Designing a minibinder for dihydroneopterin aldolase

The target is 7,8-dihydroneopterin aldolase from Cyanobacteriota, an enzyme of folate biosynthesis. Every structure and binding outcome described here is computed, not measured.

Target sequence: MAETKIYLNGVRAYGYVGLLPEEQILGQWFAVDAVLTLDWSAAATSDDIADTYDYRTAIGTIHRQIQTGRYKLVERLAGAIAQELFTEPRLGHLHLKVIKQPPIPDFQGSVAVEISGDRTHFSPTPASIATPEAKPAKKKSKPSTLTAHA

Starting binder, 92 residues: SSEESEEEWEEILELLKQIRRLLDELQRENPDFDEFFQDYQQDALFKLARFWRRKKGKKDESVRREARQIIRWLKQLVRELKEALERARRDQ

Folding the sequences together gives this model.
Amino acid sequence: MAETKIYLNGVRAYGYVGLLPEEQILGQWFAVDAVLTLDWSAAATSDDIADTYDYRTAIGTIHRQIQTGRYKLVERLAGAIAQELFTEPRLGHLHLKVIKQPPIPDFQGSVAVEISGDRTHFSPTPASIATPEAKPAKKKSKPSTLTAHA
Amino acid sequence: SSEESEEEWEEILELLKQIRRLLDELQRENPDFDEFFQDYQQDALFKLARFWRRKKGKKDESVRREARQIIRWLKQLVRELKEALERARRDQ
Repeated sequence: MAETKIYLNGVRAYGYVGLLPEEQILGQWFAVDAVLTLDWSAAATSDDIADTYDYRTAIGTIHRQIQTGRYKLVERLAGAIAQELFTEPRLGHLHLKVIKQPPIPDFQGSVAVEISGDRTHFSPTPASIATPEAKPAKKKSKPSTLTAHA
Repeated sequence: SSEESEEEWEEILELLKQIRRLLDELQRENPDFDEFFQDYQQDALFKLARFWRRKKGKKDESVRREARQIIRWLKQLVRELKEALERARRDQ
């Protein structure tokens, strides 16, 4: 029985999550690494998008949460992303890392928060009954955020 | 109290509010606006964070000098955003 995963590496988006007013007003770049554990083994032979998860949906979720989220903590952002990703009923396990480069003088690195678990870790308690509802997670990604500027 | 950086601080906050409005307008006009502009915002963030750390508990000339540098730099960002917005509206 094959275990199948989808790796999202370095999903970048600009967002306004942060505790400081300058973070909330000016924003900063965030990056997300995610490992989605779900069964796409049938797609390996069928070549049919219906037999796999359209990872563009996950990318769109990550982008929207970063771009529109107004959280103070990056941990809260990570939780919000995880909760929304688990609206996909086929998702069995998630490993998620959210990376920021905090504006600390003389610090040229990054800080990341990491969370992993299954549906029971991310669903609200009453709604964590493992019977997610029938709607497939079909959602078109937003267009690229790449723009030219002179 | 009348010499302190309060006036510079208020100007910085007003410029930040203006920048927020221009960014919102630019996003509506051009949803794919330039990633370069977002990198410029990131650089602004670093400069402001340094200023706010220095301002805490200090009211000397070095703080005011740094605040004036930040103000000049934010004014440059405002000009860049206004130009980008004009170009986006002209190209409709």

The target's site includes a helical stretch from Pro21 to Leu26, strand residues Arg12, Tyr14, Gln28 and Trp29, and loops carrying Tyr16 and Gln101 to Pro105. The starting binder lays its second helix across this surface, while its first helix reaches Tyr16, Ile25 and Leu26. Each design below makes a few swaps in the best design so far, initially the starting binder, and is compared with it.

Is the D34E/E35N/L45I variant a weaker or stronger partner for the target? Prediction: weaker. No reliable bound arrangement emerges. Binder Asp34 has no lasting contact, but Glu35 forms a salt bridge with target Arg12, which neutral asparagine cannot do. Binder Leu45 rests against target Glu22, Glu23, Gln28 and Pro103, where isoleucine, branching nearer the backbone, may fit less well. The starting binder stays.

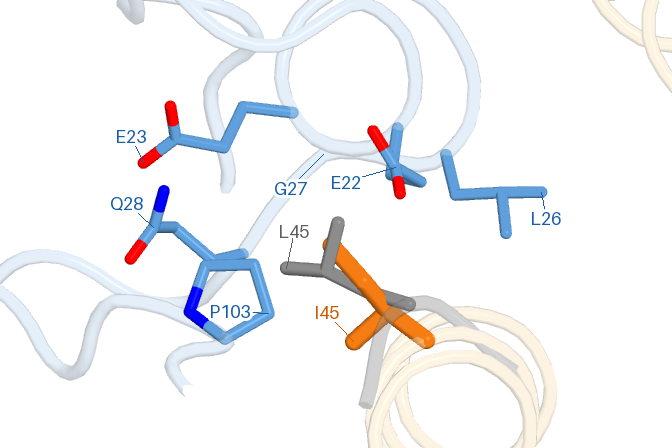
L45I near target Glu22, Glu23, Leu26 and Pro103, with the old side chain gray, the new one orange and target residues blue. These views use one predicted model apiece and draw its polar contacts as dashes; the text goes by what most predictions agree on, which may be fewer bonds.

Would F36I/L45W improve our hit against the target? Prediction: no, a setback, with the binder's placement uncertain. Binder Phe36 makes no regular contact, so suspicion falls on position 45, where tryptophan may be too bulky for the space leucine fills.

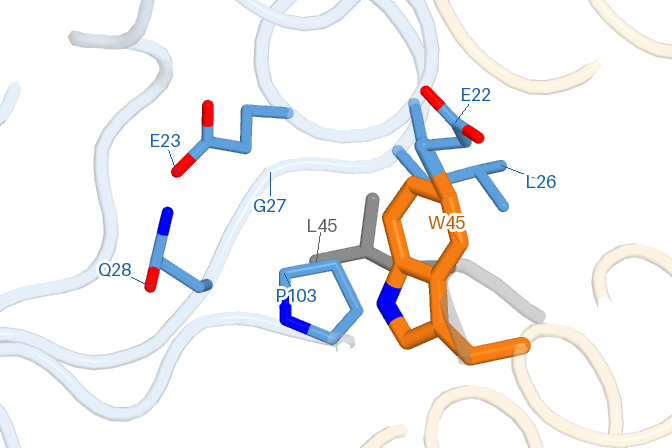
L45W among target Glu22, Glu23, Leu26, Gln28 and Pro103.

Does E35D/F36E/Y40L bind the target less well than the best design so far? Prediction: no, it binds better. The shorter binder Asp35 stays against target Trp29 but gives up the Arg12 salt bridge, and positions 36 and 40 remain off the interface. The binder shifts: its Ile19 meets target Leu26 and its Gln41 hydrogen-bonds to target Tyr16. However, binder Gln42 loses its bond to the target's Trp29 backbone, and binder Arg20 nears the like-charged target Arg70. The new seating may explain the gain, though no single swap can be credited. All three carry forward.

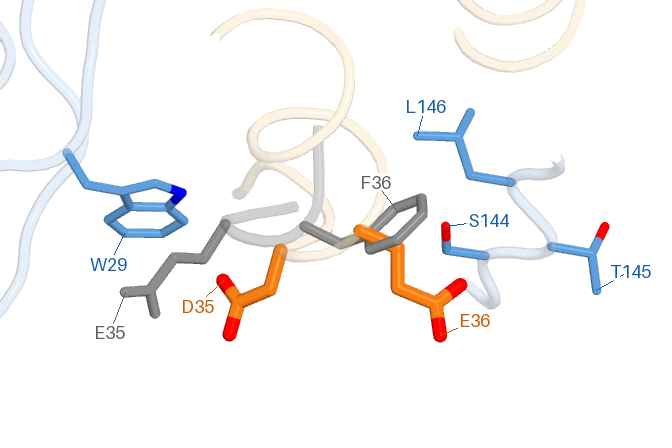
E35D/F36E with target Trp29 and Ser144 to Leu146, the old binder overlaid on the new pose.

What happens to binding if we go with E36D/L48K? Prediction: it gets much weaker, and the binder finds no dependable position. Binder residue 36 has no steady contact to lose, whereas Leu48 lies against target Glu22. Lysine might seem a natural match for glutamate, but leucine's nonpolar contact may be worth more here.

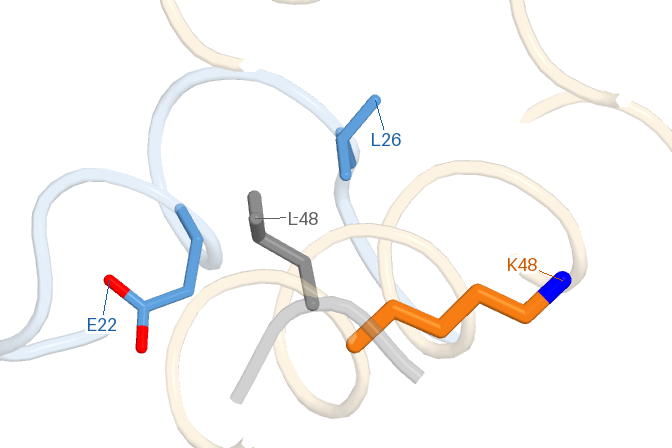
L48K beside target Glu22 and Leu26, with the variant overlaid on the earlier pose.

What does Q41A/W52L/D91A do to the strength of the complex? Prediction: weakens it greatly, leaving no trustworthy pose. Binder Gln41 rests on target Tyr14 and hydrogen-bonds to Tyr16 and the Leu26 backbone, bonds that alanine's methyl cannot make. Binder Trp52 also gives up the ring that covers target Glu22, while Asp91, in the third helix, has no steady contact.

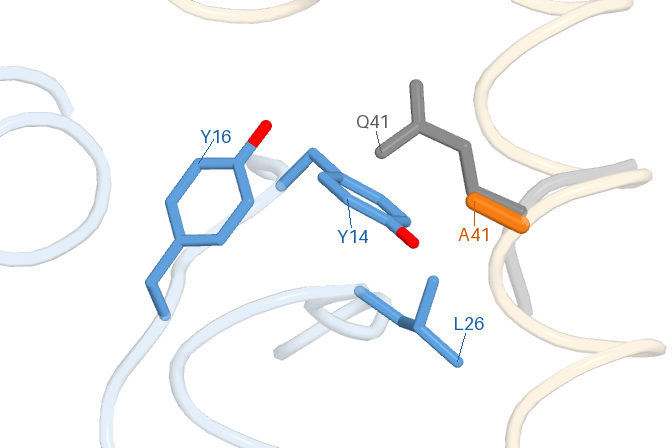
Q41A near target Tyr14, Tyr16 and Leu26.

Is Q42V/D91P a weaker or stronger partner? Prediction: far weaker, with no settled pose. Binder Gln42 lies against target Gln28 and Trp29 and makes a backbone hydrogen bond with Tyr14. Valine is shorter, nonpolar and less comfortable in a helix, so it plausibly matters more than a proline at the binder's tail.

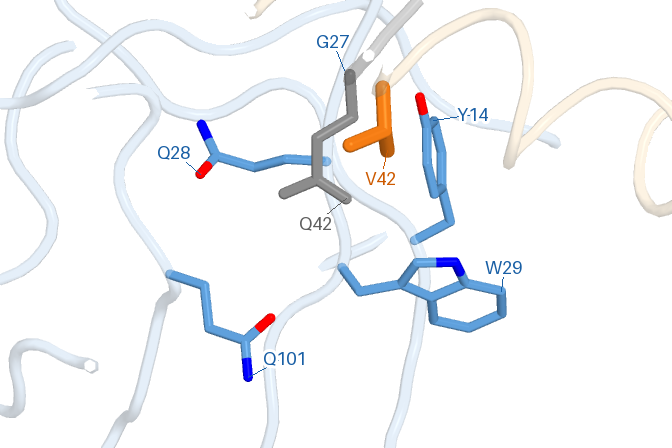
Q42V near target Tyr14, Gln28, Trp29 and Gln101.

Would adopting Q38Y/R53H/E80N improve our hit? Prediction: yes, an improvement. Binder Tyr38 meets target Tyr14 and Trp29 as glutamine did, but its broad ring probably suits these aromatic neighbors better. Binder His53 keeps arginine's contact with target Pro105, and position 80 stays clear of the target. As the pose shifts, binder Asp35 pairs with target Arg12 and Ala44 reaches target Leu26. Binder Trp52 leaves target Glu22, and binder Gln41 loses its bond to the Leu26 backbone. The three swaps are kept together.

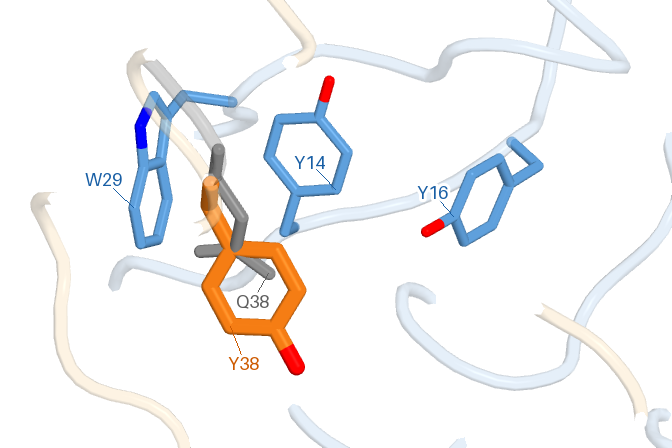
Q38Y beside target Tyr14, Tyr16 and Trp29, with the old binder overlaid on the new pose.

Does K17R/A44V bind less well than the best design so far? Prediction: no, it binds better. Binder Arg17 leans on target Ile25, where lysine had no steady contact, and Val44 offers target Leu26 more nonpolar surface than alanine did. In the binder's first helix, Trp9 and Leu16 gain target Glu22, and Leu13 gains Pro21. A few contacts lapse, including binder Ile19 with target Leu26. Fuller coverage of the target's helical stretch is a likely reason for the gain, and both swaps carry forward.

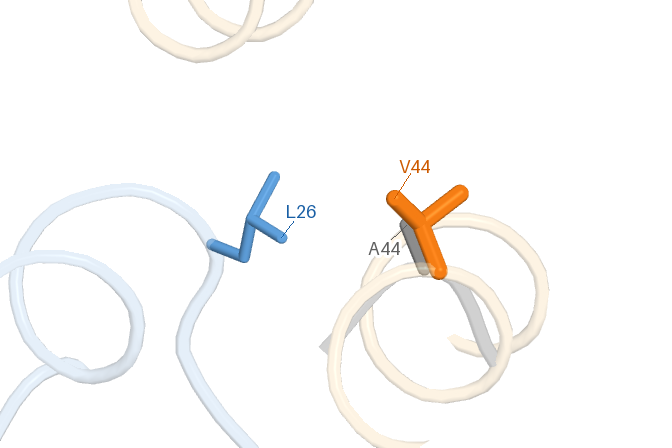
A44V next to target Leu26.

What happens to binding with Y38E/F46D/A49G? Prediction: it gets much weaker, and no convincing complex forms. The binder loses the Tyr38 ring from target Tyr14 and Trp29, the Phe46 ring from Gln101 to Pro103, and the Ala49 methyl from Pro103. Acids are probably poor substitutes on these uncharged surfaces, and glycine may loosen the helix.

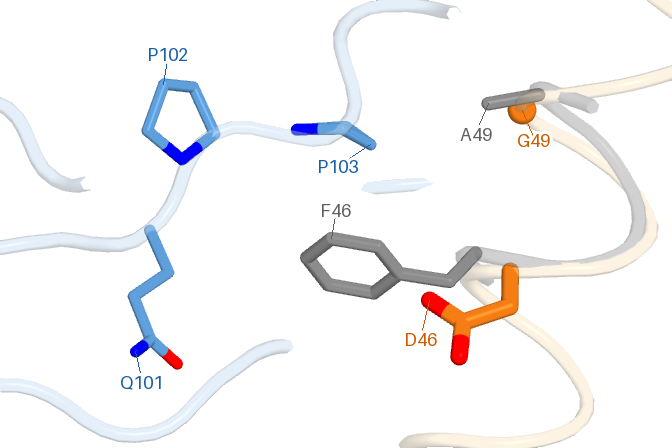
F46D/A49G near target Gln101 to Pro103, with the variant overlaid on the earlier pose.

What does L45K/A49L do to the strength of the complex? Prediction: weakens it sharply, with no credible placement. Binder Leu45 now touches target Glu22, Glu23, Leu26 and Pro103. Despite the nearby acids, lysine may put a charge where nonpolar packing is needed, while leucine at binder position 49 may crowd Pro103.

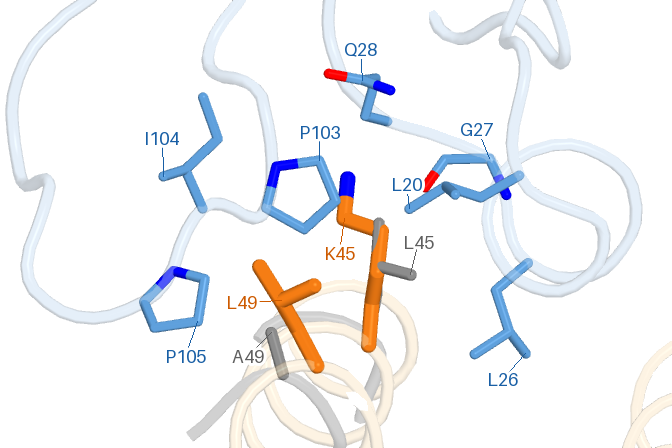
L45K/A49L near target Leu26, Gln28 and Pro103 to Pro105, with the variant overlaid on the earlier pose.

Is D35E/V44T/L45I a weaker or stronger partner? Prediction: far weaker. Binder Glu35 makes the salt bridge to target Arg12 that Asp35 lacks in the best design so far, but this is not enough. Binder Thr44 still touches target Leu26, now with a hydroxyl in place of a methyl. Binder Ile45 loses target Glu23, and binder Gln41 is without its bond to the Leu26 backbone. A poorer fit around Leu26 may outweigh the charge pair.

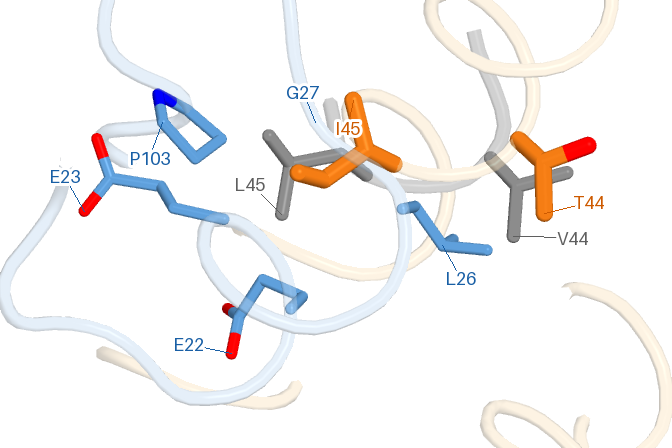
V44T/L45I near target Glu22, Glu23, Leu26 and Pro103, with the old binder overlaid on the new pose.

Would switching to L13N/D35F improve our hit? Prediction: no, a large setback. Binder Asn13 drops leucine's contact with target Pro21, and Phe35, although aromatic, fails to keep aspartate's contact with target Trp29. The pose shifts, and binder Leu45 gains target Gln28. Meanwhile binder Trp9 and Leu16 leave target Glu22, and Arg17 leaves Ile25, suggesting that the first helix has lost much of its grip.

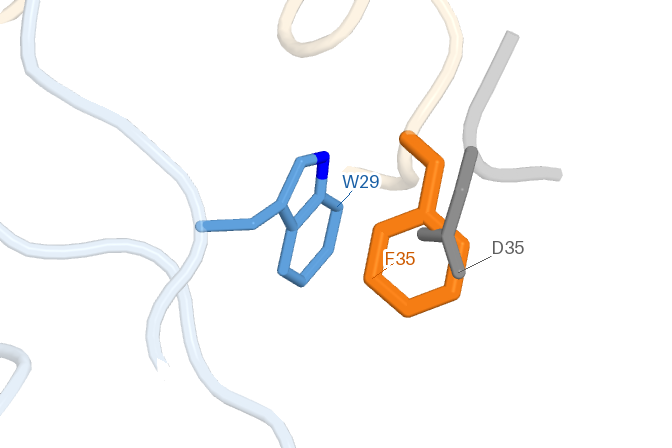
D35F near target Trp29.

Does D35Q/Q42H bind less well than the best design so far? Prediction: yes, much less well. Binder Gln35 loses target Trp29. Binder His42 only grazes target Gln101, giving up glutamine's contacts with Tyr14 and Gln28. In the shifted pose, binder Arg20 and Gln41 find new hydrogen bonds, but Asp39 loses its bond to target Trp29. Weaker engagement of the target's strands is a plausible cause.

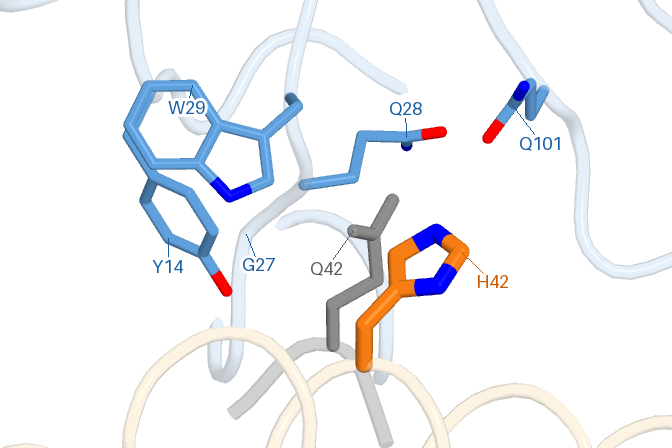
Q42H near target Tyr14, Gln28, Trp29 and Gln101.

What happens to binding if we choose L13R/D35S/F46Y? Prediction: it gets much weaker, and the pose is unresolved. The binder trades its nonpolar contact with target Pro21 for a charged residue, shortens the side chain at Trp29, and enlarges the ring facing Gln101 to Pro103 by a hydroxyl. Any of these could be responsible.

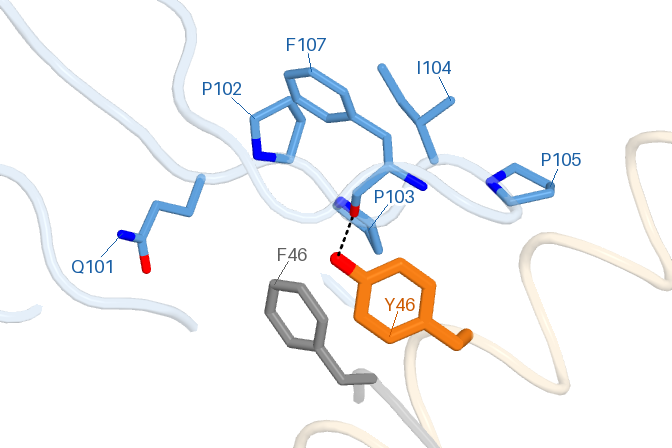
F46Y beside target Gln101 to Pro105 and Phe107.

What does Y38A/V44R do to the strength of the complex? Prediction: weakens it greatly, with no clear docking position. Alanine removes the binder's ring from target Tyr14 and Trp29, and arginine puts a long, charged side chain where valine meets target Leu26. Both probably spoil close packing.

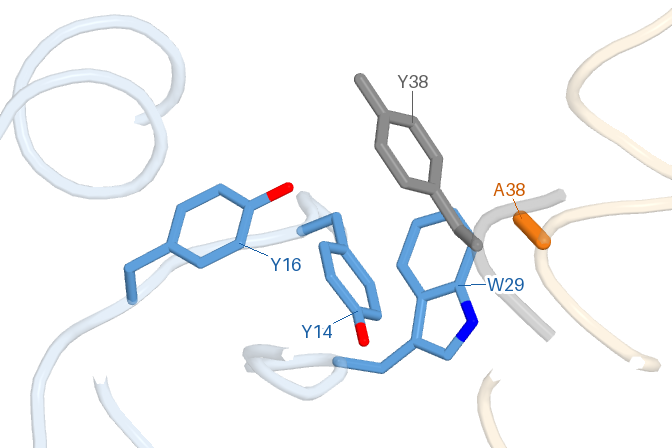
Y38A near target Tyr14, Tyr16 and Trp29, with the variant overlaid on the earlier pose.

Is R17E/R20E/Q42G a weaker or stronger partner? Prediction: far weaker, without a reliable pose. Glutamate at binder position 20 could relieve repulsion from target Arg70, but it replaces an arginine that lies on target Tyr16 and hydrogen-bonds to the Ile25 backbone. The binder also loses Arg17, which rests on Ile25, and the Gln42 side chain, which meets target Gln28. These losses may swamp any benefit from charge.

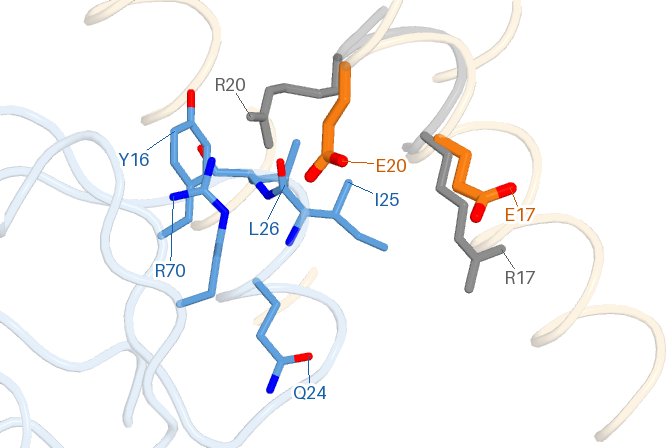
R17E/R20E near target Tyr16, Ile25 and Arg70, with the variant overlaid on the earlier pose.

Would L16Y/V44A/L48I improve our hit? Prediction: no, a large setback. The binder's new Tyr16 hydrogen-bonds to target Tyr14 and keeps Leu26, but abandons Glu22 and Ile25. Binder Ile48 meets target Leu26 more fully than leucine did, while Ala44 loses it. The shifted pose gains polar contacts with target Arg12 and Gln101, yet binder Trp9, Leu13 and Arg17 all let go of the target's helical stretch, probably the costlier change.

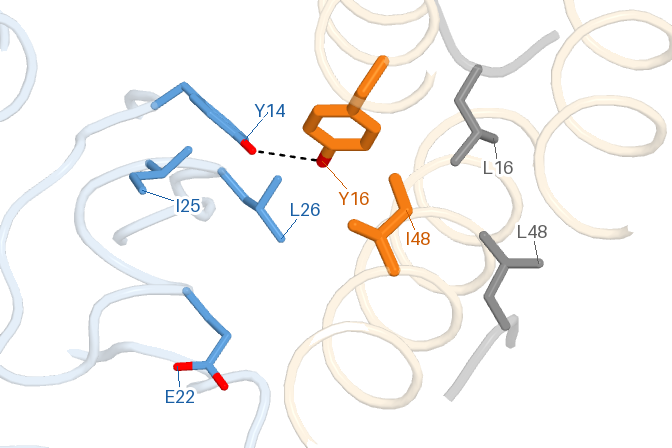
L16Y/L48I near target Tyr14, Glu22, Ile25 and Leu26.

Does D39N/F46H bind less well than the best design so far? Prediction: no, it binds better. Binder Asn39 keeps aspartate's hydrogen bond to target Trp29 without the charge. Binder His46 exchanges phenylalanine's packing along target Gln101 to Pro103 for a hydrogen bond to the Gln101 backbone. Binder Gln42 also gains bonds to target Gln101 and the Trp29 backbone. This richer polar network may explain the gain, and both swaps are kept.

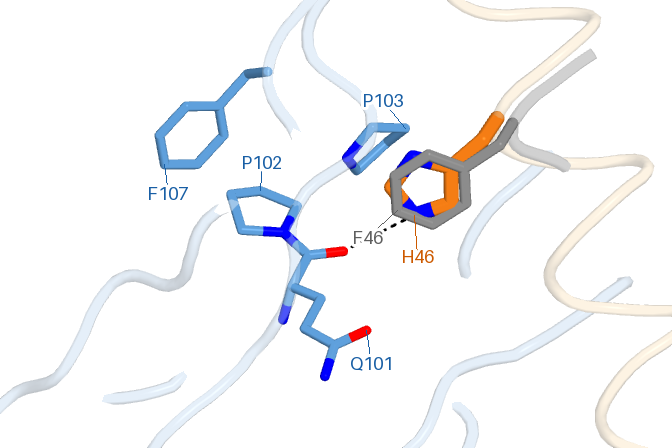
F46H beside target Gln101 to Pro103 and Phe107.

That design is the best overall, predicted to bind far better than the starting binder and with a confidently modelled interface.

Final sequence: SSEESEEEWEEILELLRQIRRLLDELQRENPDFDDEFYNLQQDVLHKLARFWHRKKGKKDESVRREARQIIRWLKQLVRNLKEALERARRDQ

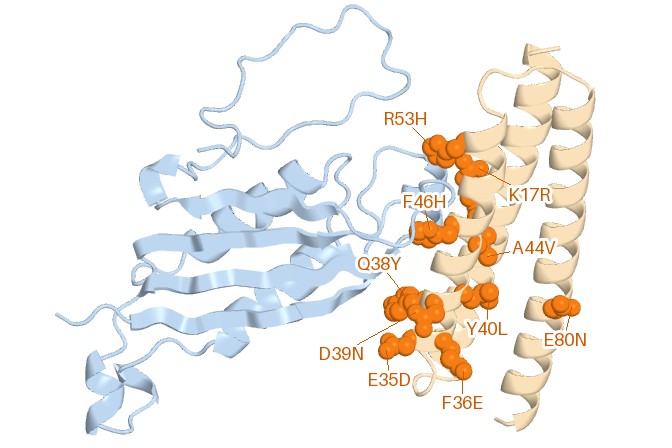
The final complex, with the target pale blue, the binder pale orange and side chains that differ from the start as orange spheres.

What does this target want from a binder? Because the swaps come in groups, each preference is an inference. Against the target's stretch from Pro21 to Leu26, the predictions favor nonpolar coverage by binder Trp9, Leu13, Leu16, Val44 and Leu45, supported by Arg17 and Arg20. Against target Arg12, Tyr14 and Trp29, they favor a short acid at binder position 35, an aromatic ring at 38 and a hydrogen-bonding side chain at 39. Binder glutamines at 41 and 42 and histidine at 46 supply hydrogen bonds, while small Ala49 and His53 rest on target Pro103 and Pro105.

The predictions disfavor designs that replace binder Leu45 or Gln42, remove the ring at 38, make position 44 polar, or pull the first helix away from the target. A new salt bridge or a seemingly better charge match does not rescue a design that disturbs these contacts.